User: What surface of the target does this binder cover? The target is a DUF4833 domain-containing protein from Chitinophagaceae, possibly just one domain, and the binder is a 72-residue minibinder.

Target sequence: MKRNLFLMALCCLTFLLGAAQQGFPVPERDVLQLFYLQRTPNHNTVVYELNFKDGKLDVRNPVHPFWIRYTEQKQRAELSWIQRTFAYGVKAKMQADSSYIIKLVSYSHFSMTLKKGADGKYKIYAPINQQLMVLDRIFVKITGGSMWSPDIEYFELSGWDPATGKAVSERKKVLKDVAKS

Starting binder: MTLQEKVLEAFIKTPEFQKLMKEILGDSPFDNDNMSQEQAKKVDKAFRAALRKYVKKKGGPVAEAMKDLLEE

Folding the sequences together gives this model.
Amino acid sequence: MKRNLFLMALCCLTFLLGAAQQGFPVPERDVLQLFYLQRTPNHNTVVYELNFKDGKLDVRNPVHPFWIRYTEQKQRAELSWIQRTFAYGVKAKMQADSSYIIKLVSYSHFSMTLKKGADGKYKIYAPINQQLMVLDRIFVKITGGSMWSPDIEYFELSGWDPATGKAVSERKKVLKDVAKS
Amino acid sequence: MTLQEKVLEAFIKTPEFQKLMKEILGDSPFDNDNMSQEQAKKVDKAFRAALRKYVKKKGGPVAEAMKDLLEE
């Protein structure tokens, strides 16, 4: 009886660890969170949230990025001007159907769509495995370089299929010649 | 690539910018994400001042393209 309880507890512990993201914290999701961005070498995380102003999305800035400073006290902190302008900020353009095209300032070739899903709640949609999925996480594997010219090995998009609720992910290798051209 | 992006790419390649970033951030560019809010504020102020000076020196279409970015 006690040996069976120990094995069951061990199996439950292993099962929980297998579901965790490998070594990175998962920010506590609130109702406003759209997605988050993490990159090596540390765990500081940029969260992207809906920016409501007087009960309405801010049409000029519908998405607001901010830090969770995991290397410090896990506090919310605003991006610096440089960080927002050149690295982690977004540009938004409202479309005729009241959706928004959202792009990271640091990678304008990656387009996302902010729109209401079937449940009437705003989500970010992005191509994952060539299909529009709800985006949850961007991960960037940085191996060197500088703030202005990081050496990126790959980035990974994670989210879920809105029709099935199943998790999806795609890793995209960054080719240095293509990124510079 | 937009004119704004071209201006910024040229600006960050200048020796003056590289010297400024080294003075503020040191020799380890990867530590940028570990920048304290106080250090980030100093970097923001110095960077914006240097960029305004660079853009003013270039003038013309460069100044017009960068106007909204620098006015905040």

Expert: It covers a largely hydrophobic helical stretch, target W81 to Y88, along with loop residues M147 and W148 and a polar patch around target R39, N42 and R69. All structures and binding changes here are computed predictions, not observations.

User: The first mutant combines M21T, N32I and A40L. Binder M21 has no steady contact, N32 rests on target M147, and A40 grazes target S80. Where is it predicted to stand against the starting sequence?

Expert: Ahead, so it becomes the parent sequence. T21 meets target W148, L40 settles against S80, and I32 adds target I82 and a backbone hydrogen bond to Q83. Better coverage of hydrophobic surface probably helps, though no single mutation can take the credit.

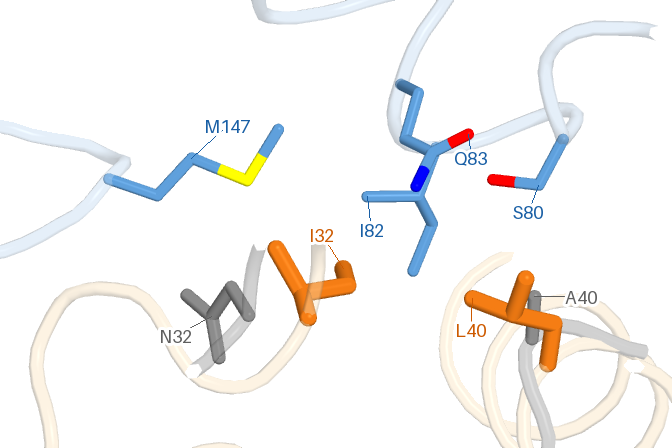
N32I and A40L beside target S80, I82, Q83 and M147, with old side chains gray, new ones orange and target residues blue. The close-ups each come from a single predicted structure, whose polar contacts are dashed; only those that persist from model to model count as bonds in the text.

User: Binder L8 touches target T85 and F86, and F47 touches I82 and W148. Binder D44 lies against S80 and W81, hydrogen bonding to the backbone of W81 and I82. Would you expect L8V, D44E and F47I together to loosen the hold?

Expert: Yes, greatly, and the prediction finds no reliable pose. Aspartate suits capping the start of a target helix, and longer glutamate may overshoot, while the other mutations shrink hydrophobic side chains. Any of them could be responsible.

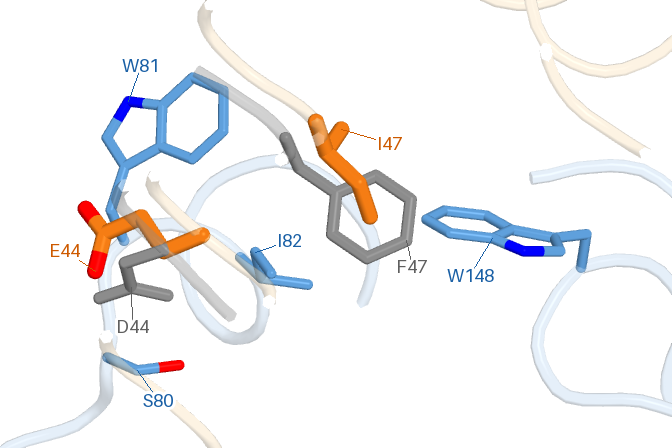
D44E and F47I with target S80, W81, I82 and W148.

User: Binder R48 lies on target W81, near the like-charged R84. Is predicted binding stronger or weaker with R48E?

Expert: Weaker. E48 still touches W81, but binder L69 loses its backbone hydrogen bond to that residue. Reversing the charge brings no net benefit, perhaps because the tryptophan ring favors a positive neighbor.

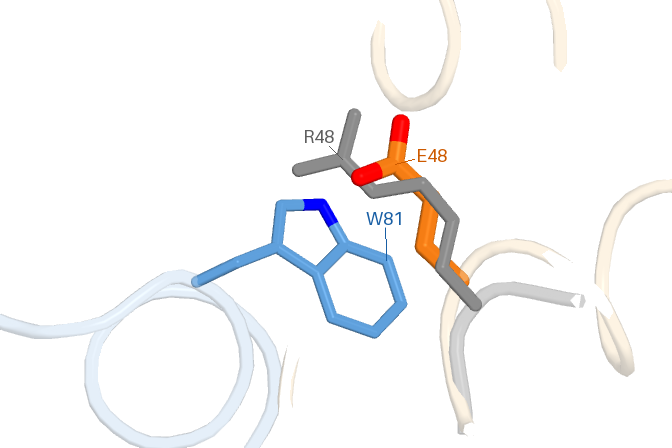
R48E with target W81.

User: Binder I12 touches target F86, and R48 rests on W81. How does I12Q with R48K compare with the parent sequence in the prediction?

Expert: About level, so neither is kept. Q12 contacts and hydrogen bonds to target W148, and K48 stays on W81. The pose shifts, and binder V43 and L51 lose their contacts with the target helix, so gains and losses may cancel.

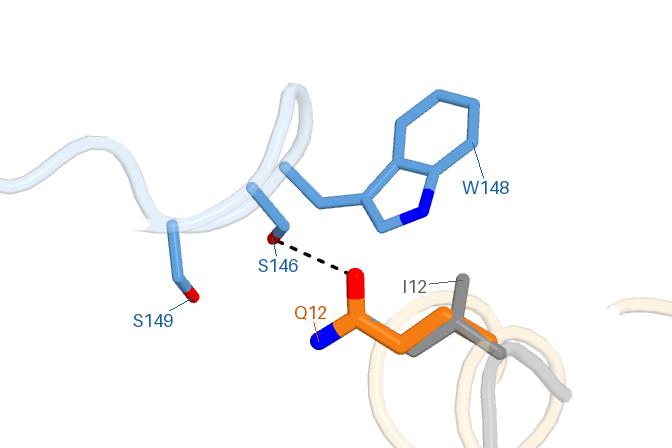
I12Q with target S146, W148 and S149, the old binder overlaid on the new pose.

User: Binder F30, in a loop, touches target P41, I142 and G144. Should F30W loosen the hold?

Expert: No, the predicted hold is about the same, and the parent sequence stays. W30 leans on target M147 instead, apparently trading one hydrophobic contact for another.

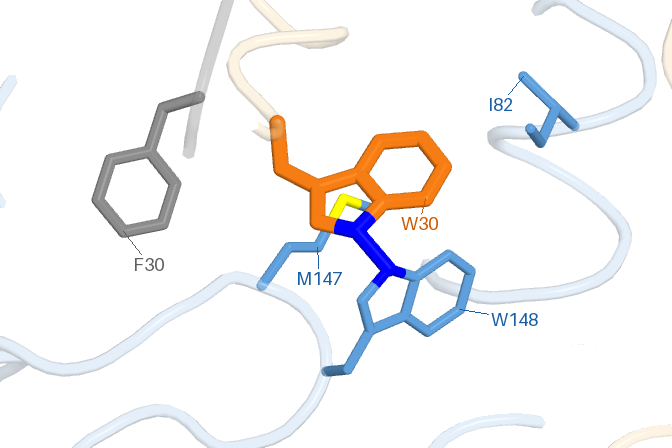
F30W with target I82, M147 and W148, the old binder overlaid on the new pose.

User: Binder L69 touches target T85 and makes a backbone hydrogen bond to W81. Stronger or weaker with L69Y?

Expert: Weaker, by prediction. Y69 keeps T85 but loses the hydrogen bond. The bulkier ring may push the binder's backbone out of position.

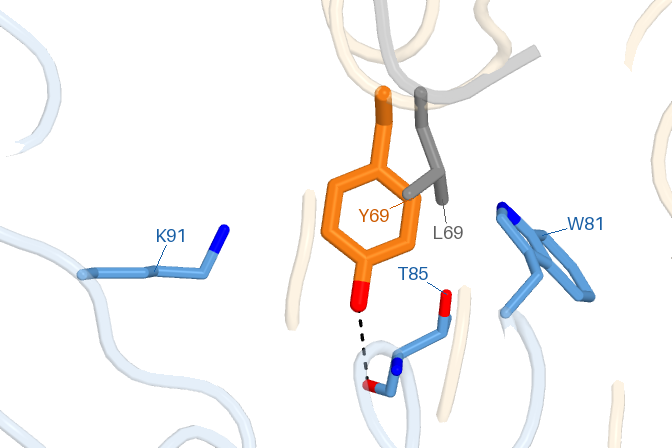
L69Y with target W81, T85 and K91.

User: Binder D44, R48 and L69 all engage target W81. Where does a mutant with D44N, R48L and L69K stand?

Expert: Far behind in predicted binding, with no dependable pose. The helix cap loses its charge, position 48 loses its own, and a leucine becomes charged. Disturbing several sides of W81 at once may be too much, but the effects cannot be separated.

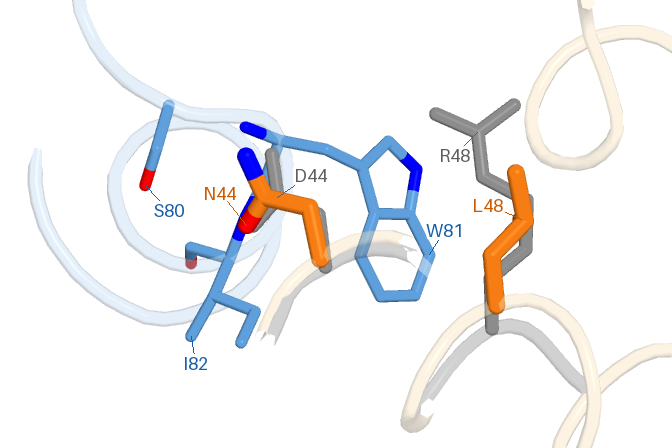
D44N and R48L with target S80, W81 and I82.

User: Would you expect R48K alone to loosen the hold, given that the arginine sits on target W81 near R84?

Expert: No, it is predicted to tighten it greatly, and this becomes the parent sequence. K48 still lies on W81. Lysine may keep a positive charge by the ring while avoiding R84, although the contacts hardly explain so large a gain. This also suggests that I12Q offset the benefit in the earlier pairing.

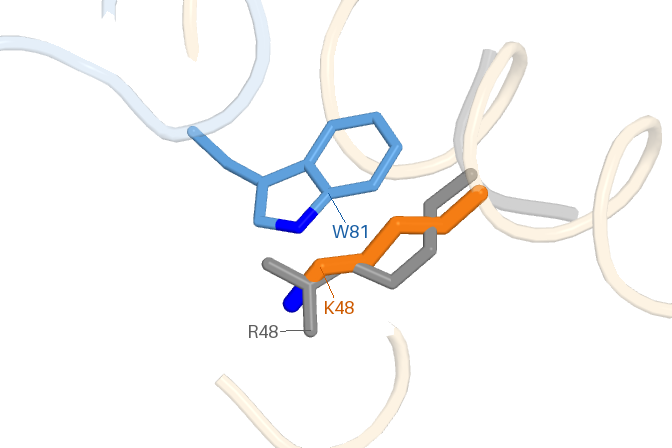
R48K with target W81.

User: Binder Q37 has no steady target contact. Is Q37D predicted to bind more strongly or more weakly?

Expert: Neither; it is about equal and is not kept. D37 forms a salt bridge with target R69, but binder D33 loses its backbone hydrogen bond to that arginine. One interaction seems to replace the other.

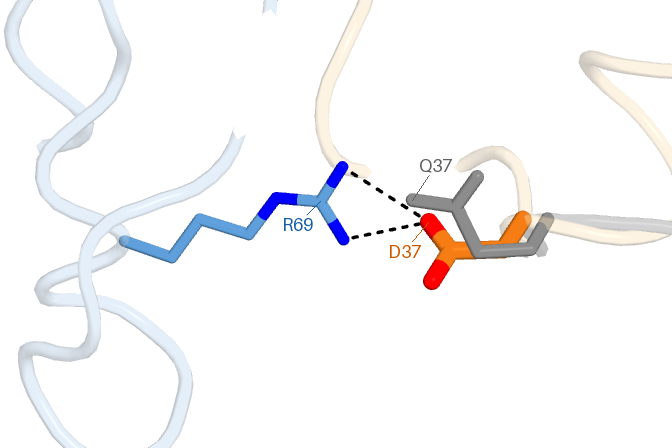
Q37D with target R69.

User: In the current parent sequence, F30 has no steady target contact. Where does F30D stand?

Expert: Ahead in the prediction, and it is carried forward. D30 only brushes target P41 and N42, while binder I32 gains contact with Q83 and F47 loses W148. A small polar residue may suit this loop better than an aromatic one, but the contacts give no clear explanation.

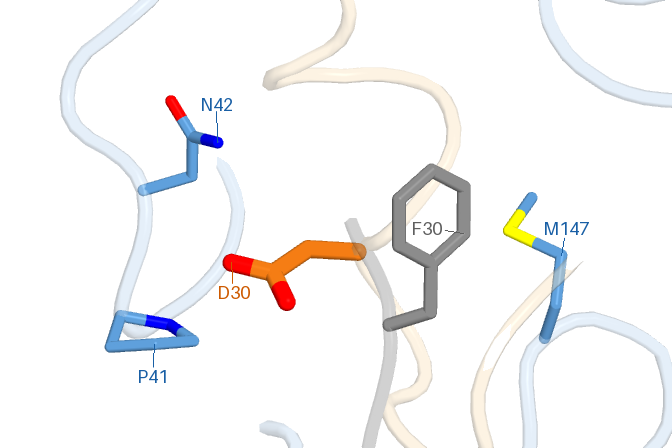
F30D with target P41, N42 and M147, the old binder overlaid on the new pose.

User: Binder I32 touches target I82, Q83 and M147, Q37 skims A77 and E78, and E72 forms a salt bridge with R84. Would I32H, Q37N and E72F loosen the hold?

Expert: Yes, the predicted loss is large. H32 gives up I82, and neither N37 nor F72 finds a steady partner. Binder D33 and N34 also lose hydrogen bonds to target Y88 and N42. A disturbed loop and the missing salt bridge could both contribute.

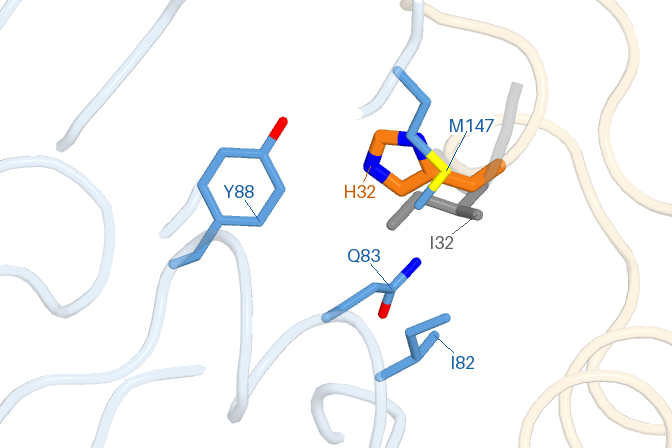
I32H with target I82, Q83, Y88 and M147.

User: Binder S28 lightly touches target M147, and L40 rests on S80 and Q83. Stronger or weaker with S28Y and L40F?

Expert: Much weaker, as modelled. Y28 makes no steady contact, and F40 keeps the same partners. Binder I32 loses its packing against Q83, and N34 its hydrogen bond to N42, so the added bulk may displace that loop.

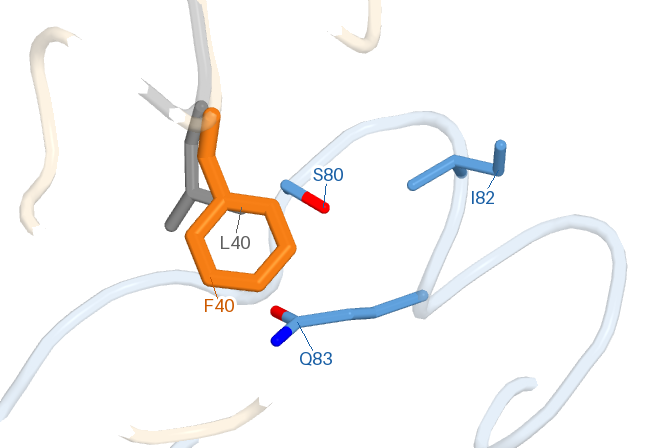
L40F with target S80, I82 and Q83.

User: Binder F47 touches target I82, and K48 touches W81. Where does F47Y with K48R stand?

Expert: Far behind, computationally. Both keep their partners, but binder L69 loses its packing on W81 and E72 its salt bridge to R84. Restoring arginine plausibly undoes the earlier gain, so the tyrosine's own effect is unclear.

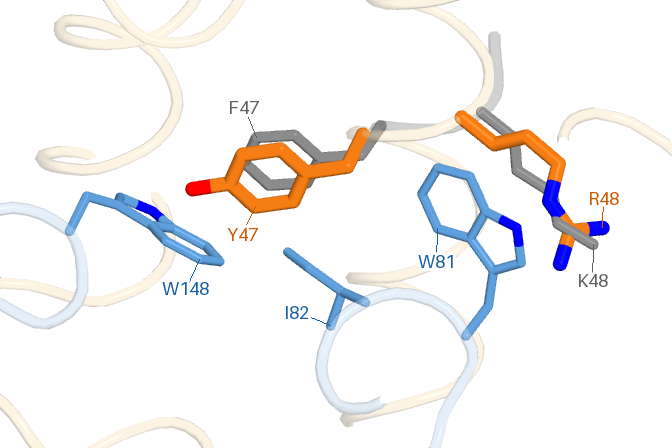
F47Y and K48R with target W81, I82 and W148.

User: Binder F11 lies on target F86, Q37 skims A77 and E78, and E72 pairs with R84. Do you expect F11M, Q37E and E72K to loosen the hold?

Expert: Yes, it loosens in the prediction. M11 only grazes F86, E37 has no steady contact, and K72 just brushes W81 and R84. Losing an aromatic contact and replacing a salt bridge with like charges are both plausible costs.

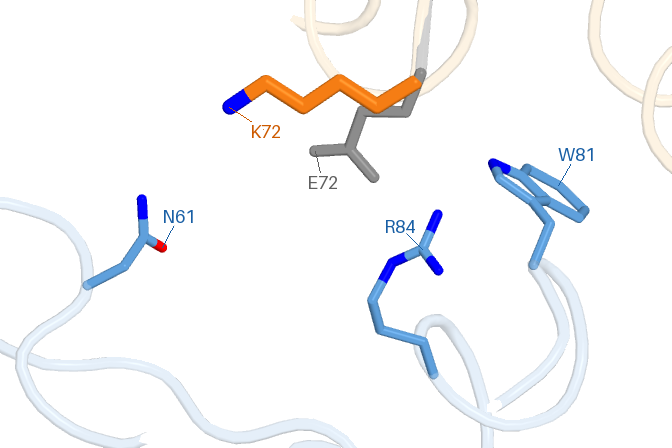
E72K with target N61, W81 and R84.

User: Binder I12 touches target F86, and N34 hydrogen bonds to target N42. Is predicted binding stronger or weaker with I12Q and N34T?

Expert: Stronger, and both enter the parent sequence. Q12 stays on F86, and T34 rests against N42. Binder D30 now hydrogen bonds to N42, while P29 reaches target P150 and F17 reaches F86. The loop may be seated better, though neither mutation is isolated here.

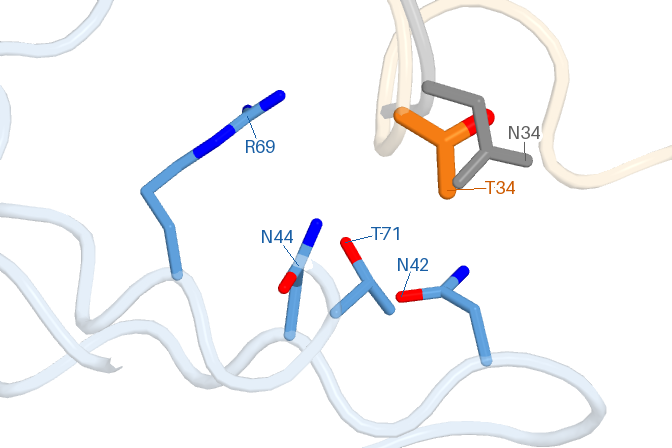
N34T with target N42, N44, R69 and T71.

User: Binder F11 still touches target F86, and E72 still pairs with R84. Where does F11L with E72Y stand?

Expert: Far behind in predicted binding. L11 makes no steady contact. Y72 lies against target R84 and T85, with hydrogen bonds involving R84 and the V90 backbone, but the salt bridge is gone. The binder's first helix also loses contacts with K91, T85 and F86, and its new ones evidently do not compensate.

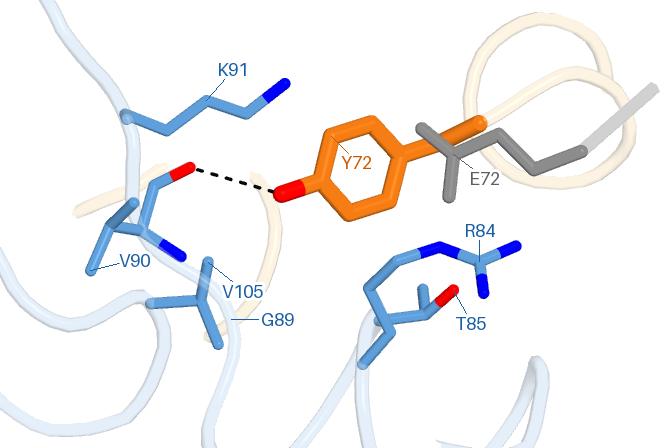
E72Y with target R84, T85, G89, V90, K91 and V105, the old binder overlaid on the new pose.

User: Which design is best overall?

Expert: The one carrying I12Q, M21T, F30D, N32I, N34T, A40L and R48K. It is predicted to bind far better than the start, with a confidently modelled interface.

Final binder: MTLQEKVLEAFQKTPEFQKLTKEILGDSPDDIDTMSQEQLKKVDKAFKAALRKYVKKKGGPVAEAMKDLLEE

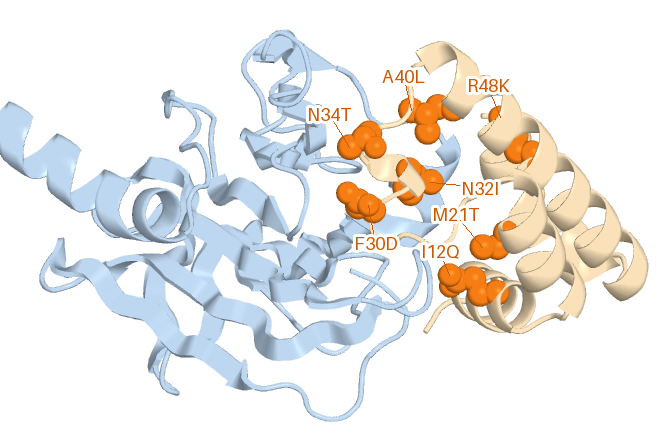
The whole final complex, target pale blue and binder pale orange, with side chains that differ from the start as orange spheres.

User: What does this target want from a binder?

Expert: The predictions favor close coverage of the target helix. Around target W81 and I82, that means lysine at binder position 48, the best-supported single choice, leucine at 69, phenylalanine at 47 and a helix-capping aspartate at 44. Target F86 is covered by binder L8, F11, Q12 and F17, and target R84 pairs with E72. The cases for F11, D44, F47 and E72 rest on combined mutations, so they are less certain.

In the binder's loop, the favored design has aspartate at 30 and threonine at 34 beside target N42, and isoleucine at 32 against Q83 and M147. Binder D33 ties into target R39 and Y88, though it is never varied. Nearby, binder L40 covers target S80 and T21 meets W148.

The predictions argue against arginine or glutamate at 48 and tyrosine at 69, and more tentatively against aromatic bulk at 28, 40 or 72. They also discourage adding a contact at the expense of an existing one.